# A minibinder for the KH type-2 domain of ribosomal protein uS3

The target is the KH type-2 domain of small ribosomal subunit protein uS3 from *Desulfitobacterium hafniense*. Its binding site is awkward because greasy and charged side chains sit side by side, so a binder has to cover the first without stranding the second.

Target sequence: VRKFVKTKLQQAGVPKVEIERAANRVKVSIYAAKPGIVIGRGGTEVENLRKQLEAMTGKQVAVNIVEVK

The greasy part includes Leu9, Ile30, Ile37, Val38, Leu49, Leu53 and Met56. Around it lie Lys51, Arg21 and Glu45, plus exposed backbone near Val14 and Pro15.

The starting binder has 93 residues, and its helices 1 and 2 supply most of the contacts.

Starting binder: SISPFLLQLLARIIFELIKAAVRSEGLSDRGIAAEMAANIRNAVRAMGDVSLEEIREAMREYLEELRRSGELDEEEERAYRIAERVRRLLANQ

Every structure and every binding outcome here is a computed prediction, with no laboratory affinity measurement behind it.

## Helix 1 along Leu9, Pro15 and Ile19

The first mutant was F5A+E16D+E65A. In helix 1, the binder's Phe5 packed on the target's Leu9, Ala12, Ile37 and Val38, and Glu16 lay against Val17 and Ile19. Glu65, in helix 3, made only slight contact with Lys6 and Gln10. Note on F5A+E16D+E65A: binding is predicted to go down, by a large margin, so the start remained the running best. The model gave no trustworthy placement for the new side chains. Losing the large aromatic Phe5 from a greasy patch is a likely contributor, but the three mutations were not separated.

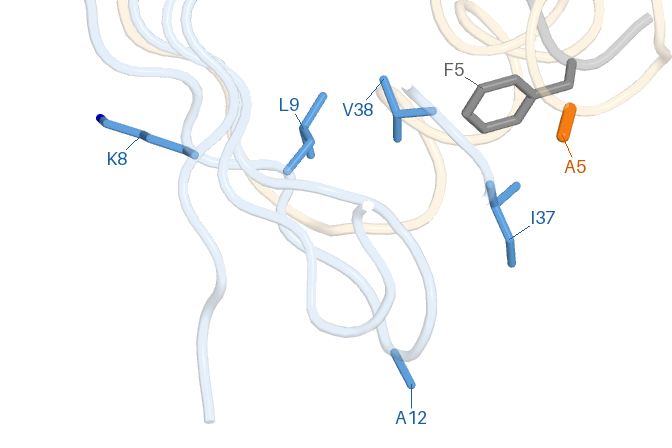
The F5A mutation, with the old side chain gray, the new one orange and target residues Lys8, Leu9, Ala12, Ile37 and Val38 blue. Here and below, any dashes link polar atoms that lie close in one sampled model; some don't hold up in repeat predictions, and the text doesn't count them.

Next came L9A+E16D+A21K, all in helix 1. Leu9 of the binder packed on Ile30 and Leu49, Glu16 on Val17 and Ile19, and Ala21 just grazed Arg21. Engineered into the running best, these mutations are predicted to preserve binding to the target at about the same level, and they were not carried forward. The whole pose shifted. Ala9 kept Ile30, lost Leu49 and met Pro15, while Asp16 kept Ile19 and formed a salt bridge with Arg21. Lys21 found no steady partner. The opposite charges of Asp16 and Arg21 may have offset some of the lost greasy contact.

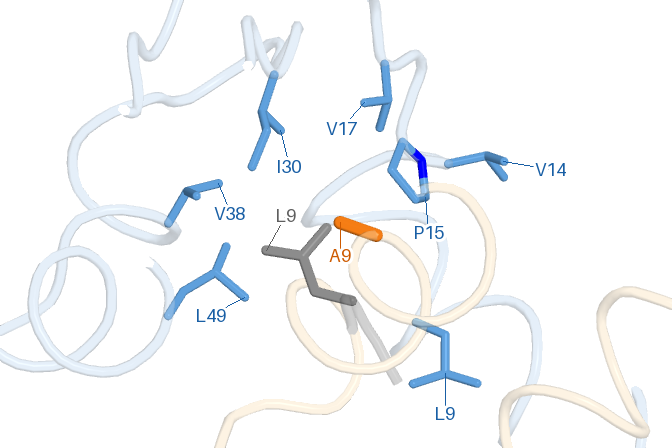
The L9A mutation, shown with target residues Leu9, Val14, Pro15, Val17, Ile30, Val38 and Leu49.

R12F was tested alone. Arg12, in helix 1, hydrogen-bonded through its side chain to the target backbone at Val14 and Pro15. With R12F introduced, the predicted affinity of the binder for the target fell, and the running best stood. No reliable pose came with it, so the fate of Phe12 is unknown. A plausible reason is that a phenylalanine side chain cannot make those hydrogen bonds.

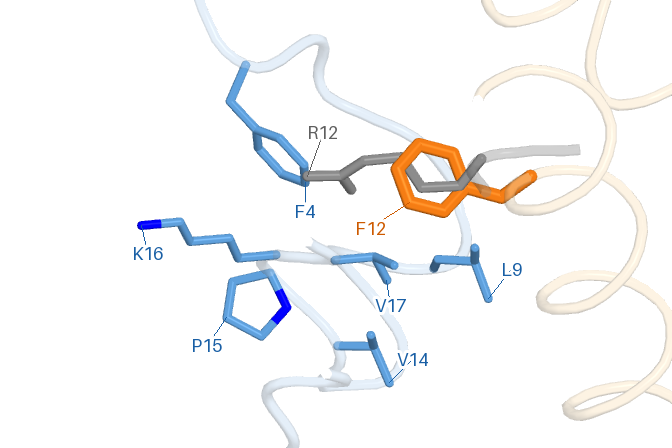
The R12F mutation, shown with target residues Phe4, Leu9, Val14, Pro15, Lys16 and Val17.

E16D returned in E16D+S24F+D49E. Glu16 had the same Val17 and Ile19 contacts, Ser24 near the end of helix 1 brushed Arg21, and Asp49, in a loop, hydrogen-bonded to Gln52. Note on E16D+S24F+D49E: binding is predicted to go down, and the running best did not change. The new contacts could not be modelled with confidence. Since E16D had already appeared in a mutant that held level, suspicion leans toward the other two, though nothing isolates either.

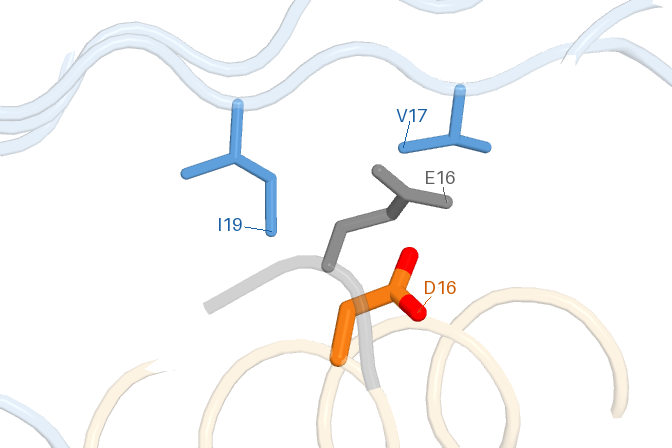
The E16D mutation, shown with target residues Val17 and Ile19.

## Helix 2 over Ala55 and Met56

Q8V+A43Y+E65Y reached into helix 2, where Ala43 packed on Ala55 and Met56. Gln8, in helix 1, touched Val5, and Glu65 again made only light contact with Lys6 and Gln10. Engineered into the running best, the three mutations are predicted to loosen binding to the target, so none was kept. The resulting interface was too uncertain to read. Tyr43 may bring too much rigid, partly polar bulk to the spot, but the other two mutations could equally share the blame.

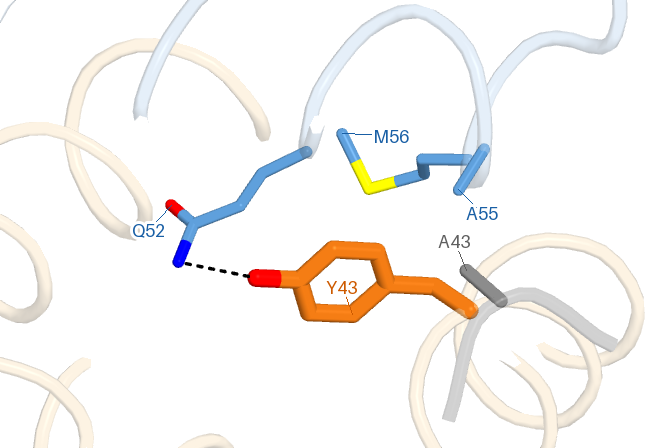
The A43Y mutation, shown with target residues Gln52, Ala55 and Met56.

The N39L+A43F+Y62W mutant put more greasy bulk on helix 2. Asn39 had packed on Met56 and Ala43 on Ala55 and Met56, while Tyr62, in helix 3, had no steady contact with the target. With N39L+A43F+Y62W introduced, the predicted affinity of the binder for the target fell sharply, leaving the running best in place. Again the model settled on no dependable pose. Crowding by two larger side chains near Met56 is one possible cause.

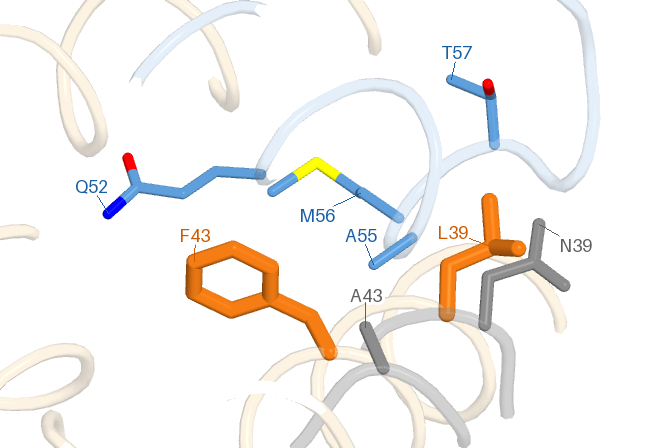
The A43F and N39L mutations, shown with target residues Gln52, Ala55, Met56 and Thr57.

A43M then tested the same position alone, starting from the same Ala55 and Met56 contacts. Note on A43M: binding is predicted to go up, by a large margin, and this mutant became the running best. Met43 kept both contacts and added Gln52, while Leu10 of the binder let go of Met56. Methionine is long, greasy and flexible, which probably suits this surface better than a small alanine or a stiff aromatic ring.

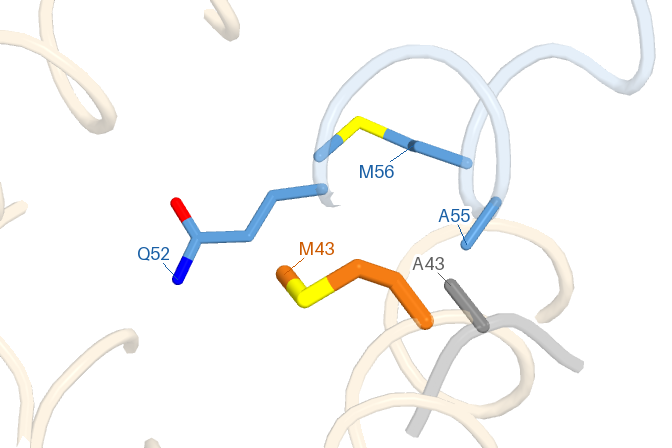
The A43M mutation, shown with target residues Gln52, Ala55 and Met56.

## From Ile30 across to Met56

L9F+L17Q+V50Y was built on the A43M design. Leu9 packed on Ile30 and Leu49, Leu17 of helix 1 on Ile19, and Val50, in a loop, skimmed Gln52. Engineered into the running best, these mutations are predicted to loosen binding to the target severely, and all three were dropped. No firm pose emerged. Polar Gln17 beside greasy Ile19 is a likely weakness, but its share cannot be told from that of the two new aromatics.

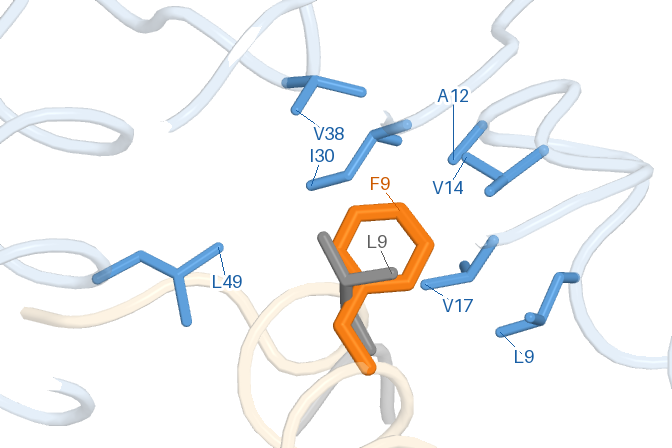
The L9F mutation, shown with target residues Leu9, Ala12, Val14, Val17, Ile30, Val38 and Leu49.

S24T+N39G came next. Ser24 had no steady target contact in this design, and Asn39 packed on Met56. With S24T+N39G introduced, the predicted affinity of the binder for the target rose strongly, and both mutations were carried forward. Gly39 only grazed Ala55 and Met56, yet Met36 now packed on Met56, Leu17 on Thr57 and Ala20 on Arg21. Removing a polar side chain from beside Met56 may have let greasy neighbors take over. Thr24 still touched nothing steadily.

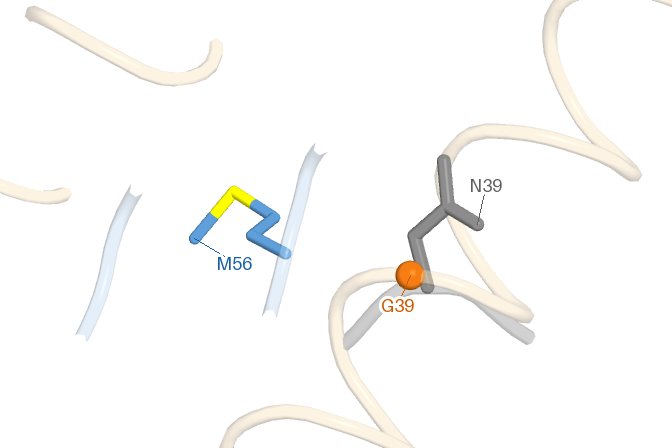
The N39G mutation, shown with target residue Met56.

F5M+M36E changed one residue in each helix. Phe5 packed on Pro15, Ile37 and Val38, and Met36 on Met56. Note on F5M+M36E: binding is predicted to go down, so the running best held its place. Met5 kept only Ile37, Glu36 had no steady contact, and Ala20 lost Arg21. Negatively charged Glu36 is a poor match for greasy Met56, and Met5 covered less than the aromatic ring, though the two effects remain tangled.

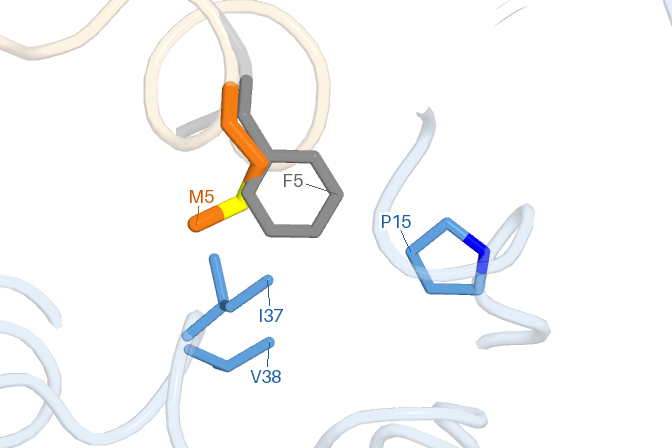
The F5M mutation, shown with target residues Pro15, Ile37 and Val38.

## Around Val28 and along Gln52

I13K+R68K put a charge in the middle of helix 1. Ile13 packed on Val17, Val28, Leu49 and Leu53, while Arg68 in helix 3 lightly touched Thr7. Engineered into the running best, the pair is predicted to loosen binding to the target by a wide margin, and neither was kept. The mutant's own contacts stayed unresolved. Placing a lysine's charge among four greasy residues is the likelier fault, since R68K keeps the charge at a lightly used position.

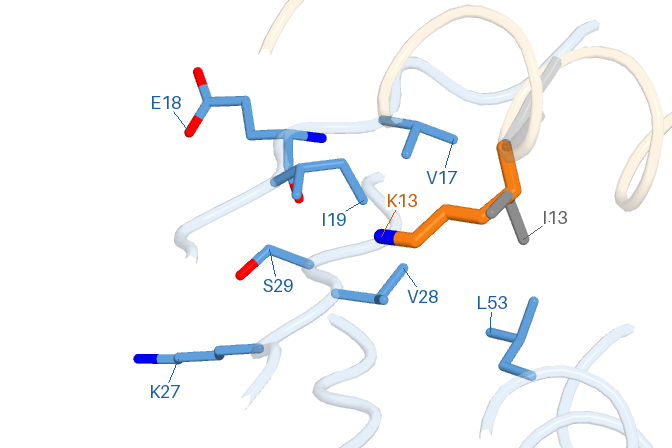
The I13K mutation laid onto the earlier design's pose, shown with target residues Val17, Glu18, Ile19, Lys27, Val28, Ser29 and Leu53.

M43L was a single mutation in helix 2, where Met43 packed on Gln52, Ala55 and Met56. With M43L introduced, the predicted affinity of the binder for the target fell, and Met43 stayed. Leu43 kept Gln52 and Met56 but lost Ala55. Both residues are greasy, so the difference probably lies in shape: leucine is shorter and branched.

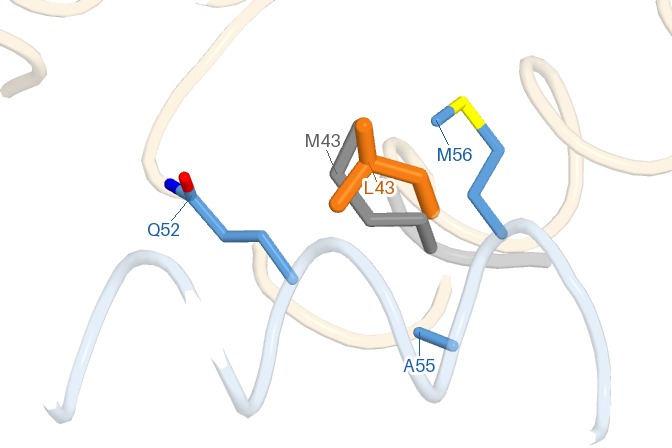
The M43L mutation, shown with target residues Gln52, Ala55 and Met56.

R12Q+G39R+M47Q swapped in polar side chains. Arg12 packed on Val14, Pro15 and Val17 and hydrogen-bonded to the backbone of Pro15. Gly39 grazed Ala55 and Met56, and Met47 in helix 2 packed on Lys51 and Gln52. Note on R12Q+G39R+M47Q: binding is predicted to go down, by a large margin, so the running best survived intact. Gln12 kept the backbone hydrogen bond and Val17. Arg39 packed on Met56 and hydrogen-bonded to the backbone of Thr57, and Gln47 traded Lys51 for Ala55. Elsewhere, Leu17 lost Thr57, and Ala20 lost Ile19 and Arg21. The lost packing may outweigh the new polar contacts, but no single mutation can be blamed.

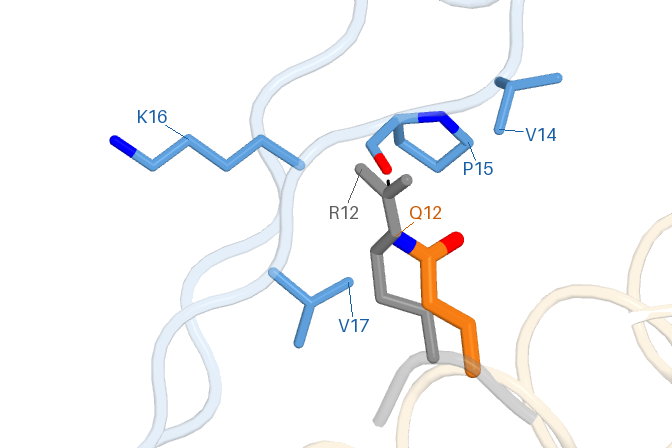
The R12Q mutation, shown with target residues Val14, Pro15, Lys16 and Val17.

## Glu45, Arg21 and the Asn48 edge

In L6M+A20S+S69A, two mutations fell in helix 1 and one in helix 3. Leu6 packed on Glu45, Ala20 on Ile19 and Arg21, and Ser69 had no steady target contact. Engineered into the running best, the three are predicted to tighten binding to the target clearly, and all were carried forward. Met6 added Leu49 to Glu45. Ser20 kept its packing and gained a hydrogen bond to Arg21, which the backbone of Leu17 also now reached. Ala69 still touched nothing steadily. A small polar group beside charged Arg21 makes sense, but the gain belongs to the set.

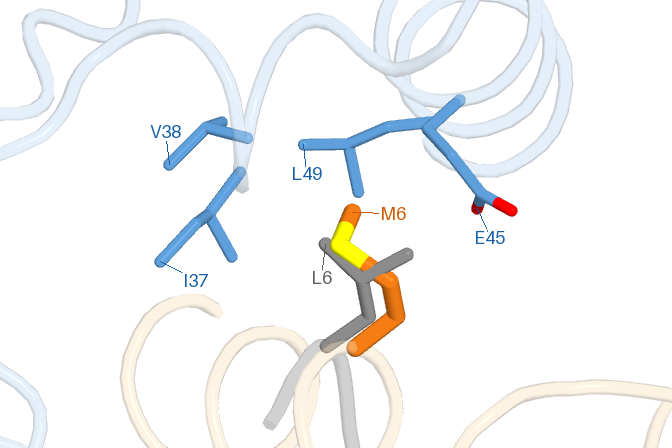
The L6M mutation, shown with target residues Ile37, Val38, Glu45 and Leu49.

M36T+M47T+D49E trimmed the helix 2 side. Met36 packed on Met56, Met47 on Lys51 and Gln52, and Asp49 hydrogen-bonded to Asn48 and Gln52. With M36T+M47T+D49E introduced, the predicted affinity of the binder for the target held about steady, and the running best was retained. Thr36 lost its contact, Thr47 kept only Gln52, and Glu49 merely grazed Asn48 and Gln52. The thinner contacts do not explain why binding is predicted to hold.

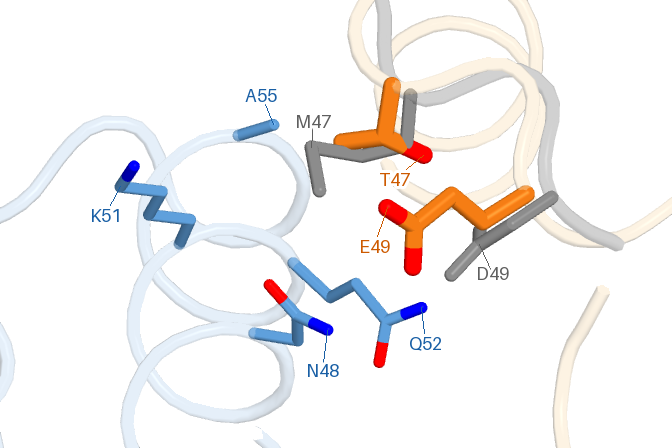
The M47T and D49E mutations, shown with target residues Asn48, Lys51, Gln52 and Ala55.

L17W+G39L+D49Y added bulk at three places. Leu17 packed on Ile19 and Thr57 and made its backbone hydrogen bond to Arg21, Gly39 grazed Ala55 and Met56, and Asp49 hydrogen-bonded to Asn48 and Gln52. Note on L17W+G39L+D49Y: binding is predicted to go down, again by a large margin, and none was adopted. Trp17 packed on Ile19, Arg21, Val26 and Thr57 but lost the backbone hydrogen bond. Leu39 packed on Met56, and Tyr49 on Gln52. Meanwhile Ile14 and Ile40 both lost Met56, and Ser20 lost Ile19. The added bulk may have pushed useful neighbors aside.

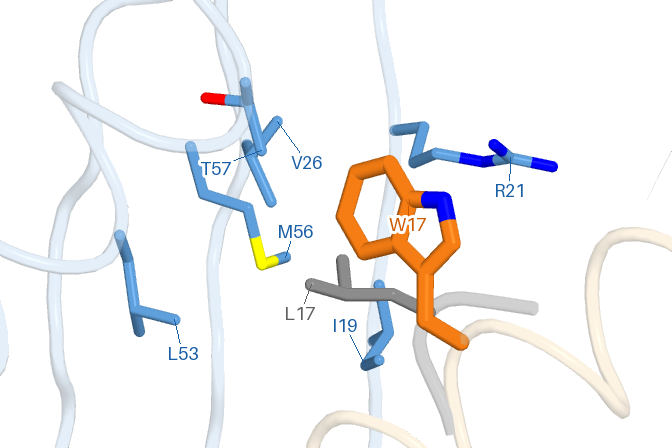
The L17W mutation, shown with target residues Ile19, Arg21, Val26, Leu53, Met56 and Thr57.

## The best design and what this site wants

The overall best is the L6M+A20S+S69A mutant, which also carries A43M, S24T and N39G. It is predicted to bind far better than the start.

Best binder: SISPFMLQLLARIIFELIKSAVRTEGLSDRGIAAEMAAGIRNMVRAMGDVSLEEIREAMREYLEELRRAGELDEEEERAYRIAERVRRLLANQ

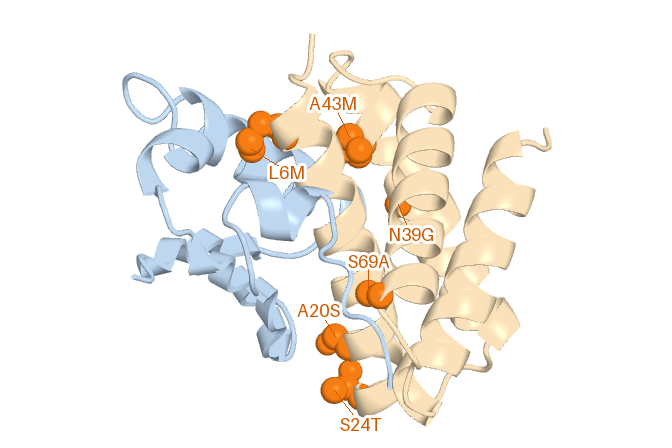
The whole final complex, with the target pale blue, the binder pale orange and the side chains that differ from the start shown as orange spheres.

The predictions favor a greasy face on helix 1. Phe5 covers Leu9, Ala12, Val14, Ile37 and Val38, and both mutants that replaced it did worse, though always in company. Ile13 belongs among Val28, Leu49 and Leu53, where a lysine is best avoided. Leu17 looks worth keeping beside Ile19 and Thr57, since Gln and Trp there both appeared in mutants predicted to be far weaker. Position 9 is less clear: alanine sat in a mutant that held level, phenylalanine in one that fell badly.

Position 43 gives the firmest lesson, because two mutations there were tested alone. Methionine is favored over both alanine and leucine against Gln52, Ala55 and Met56, and the aromatic versions came only in weaker mutants. Next to it, position 39 seems to want something small. Glycine arrived with a large predicted gain, whereas leucine and arginine came with large predicted losses, always alongside other mutations.

Polar contacts matter at the edges. Arg12 should stay, since replacing it with phenylalanine alone was predicted to weaken binding. An acid at position 16 and a serine at position 20 both suit the neighborhood of Arg21, though neither was isolated. Positions 36, 47 and 49 look more forgiving: threonine, threonine and glutamate were tolerated there together, but a charge at 36 or a bulky aromatic at 49 is a risk. More contacts alone did not guarantee a better prediction, so a large side chain should be added only where its neighbors can keep theirs.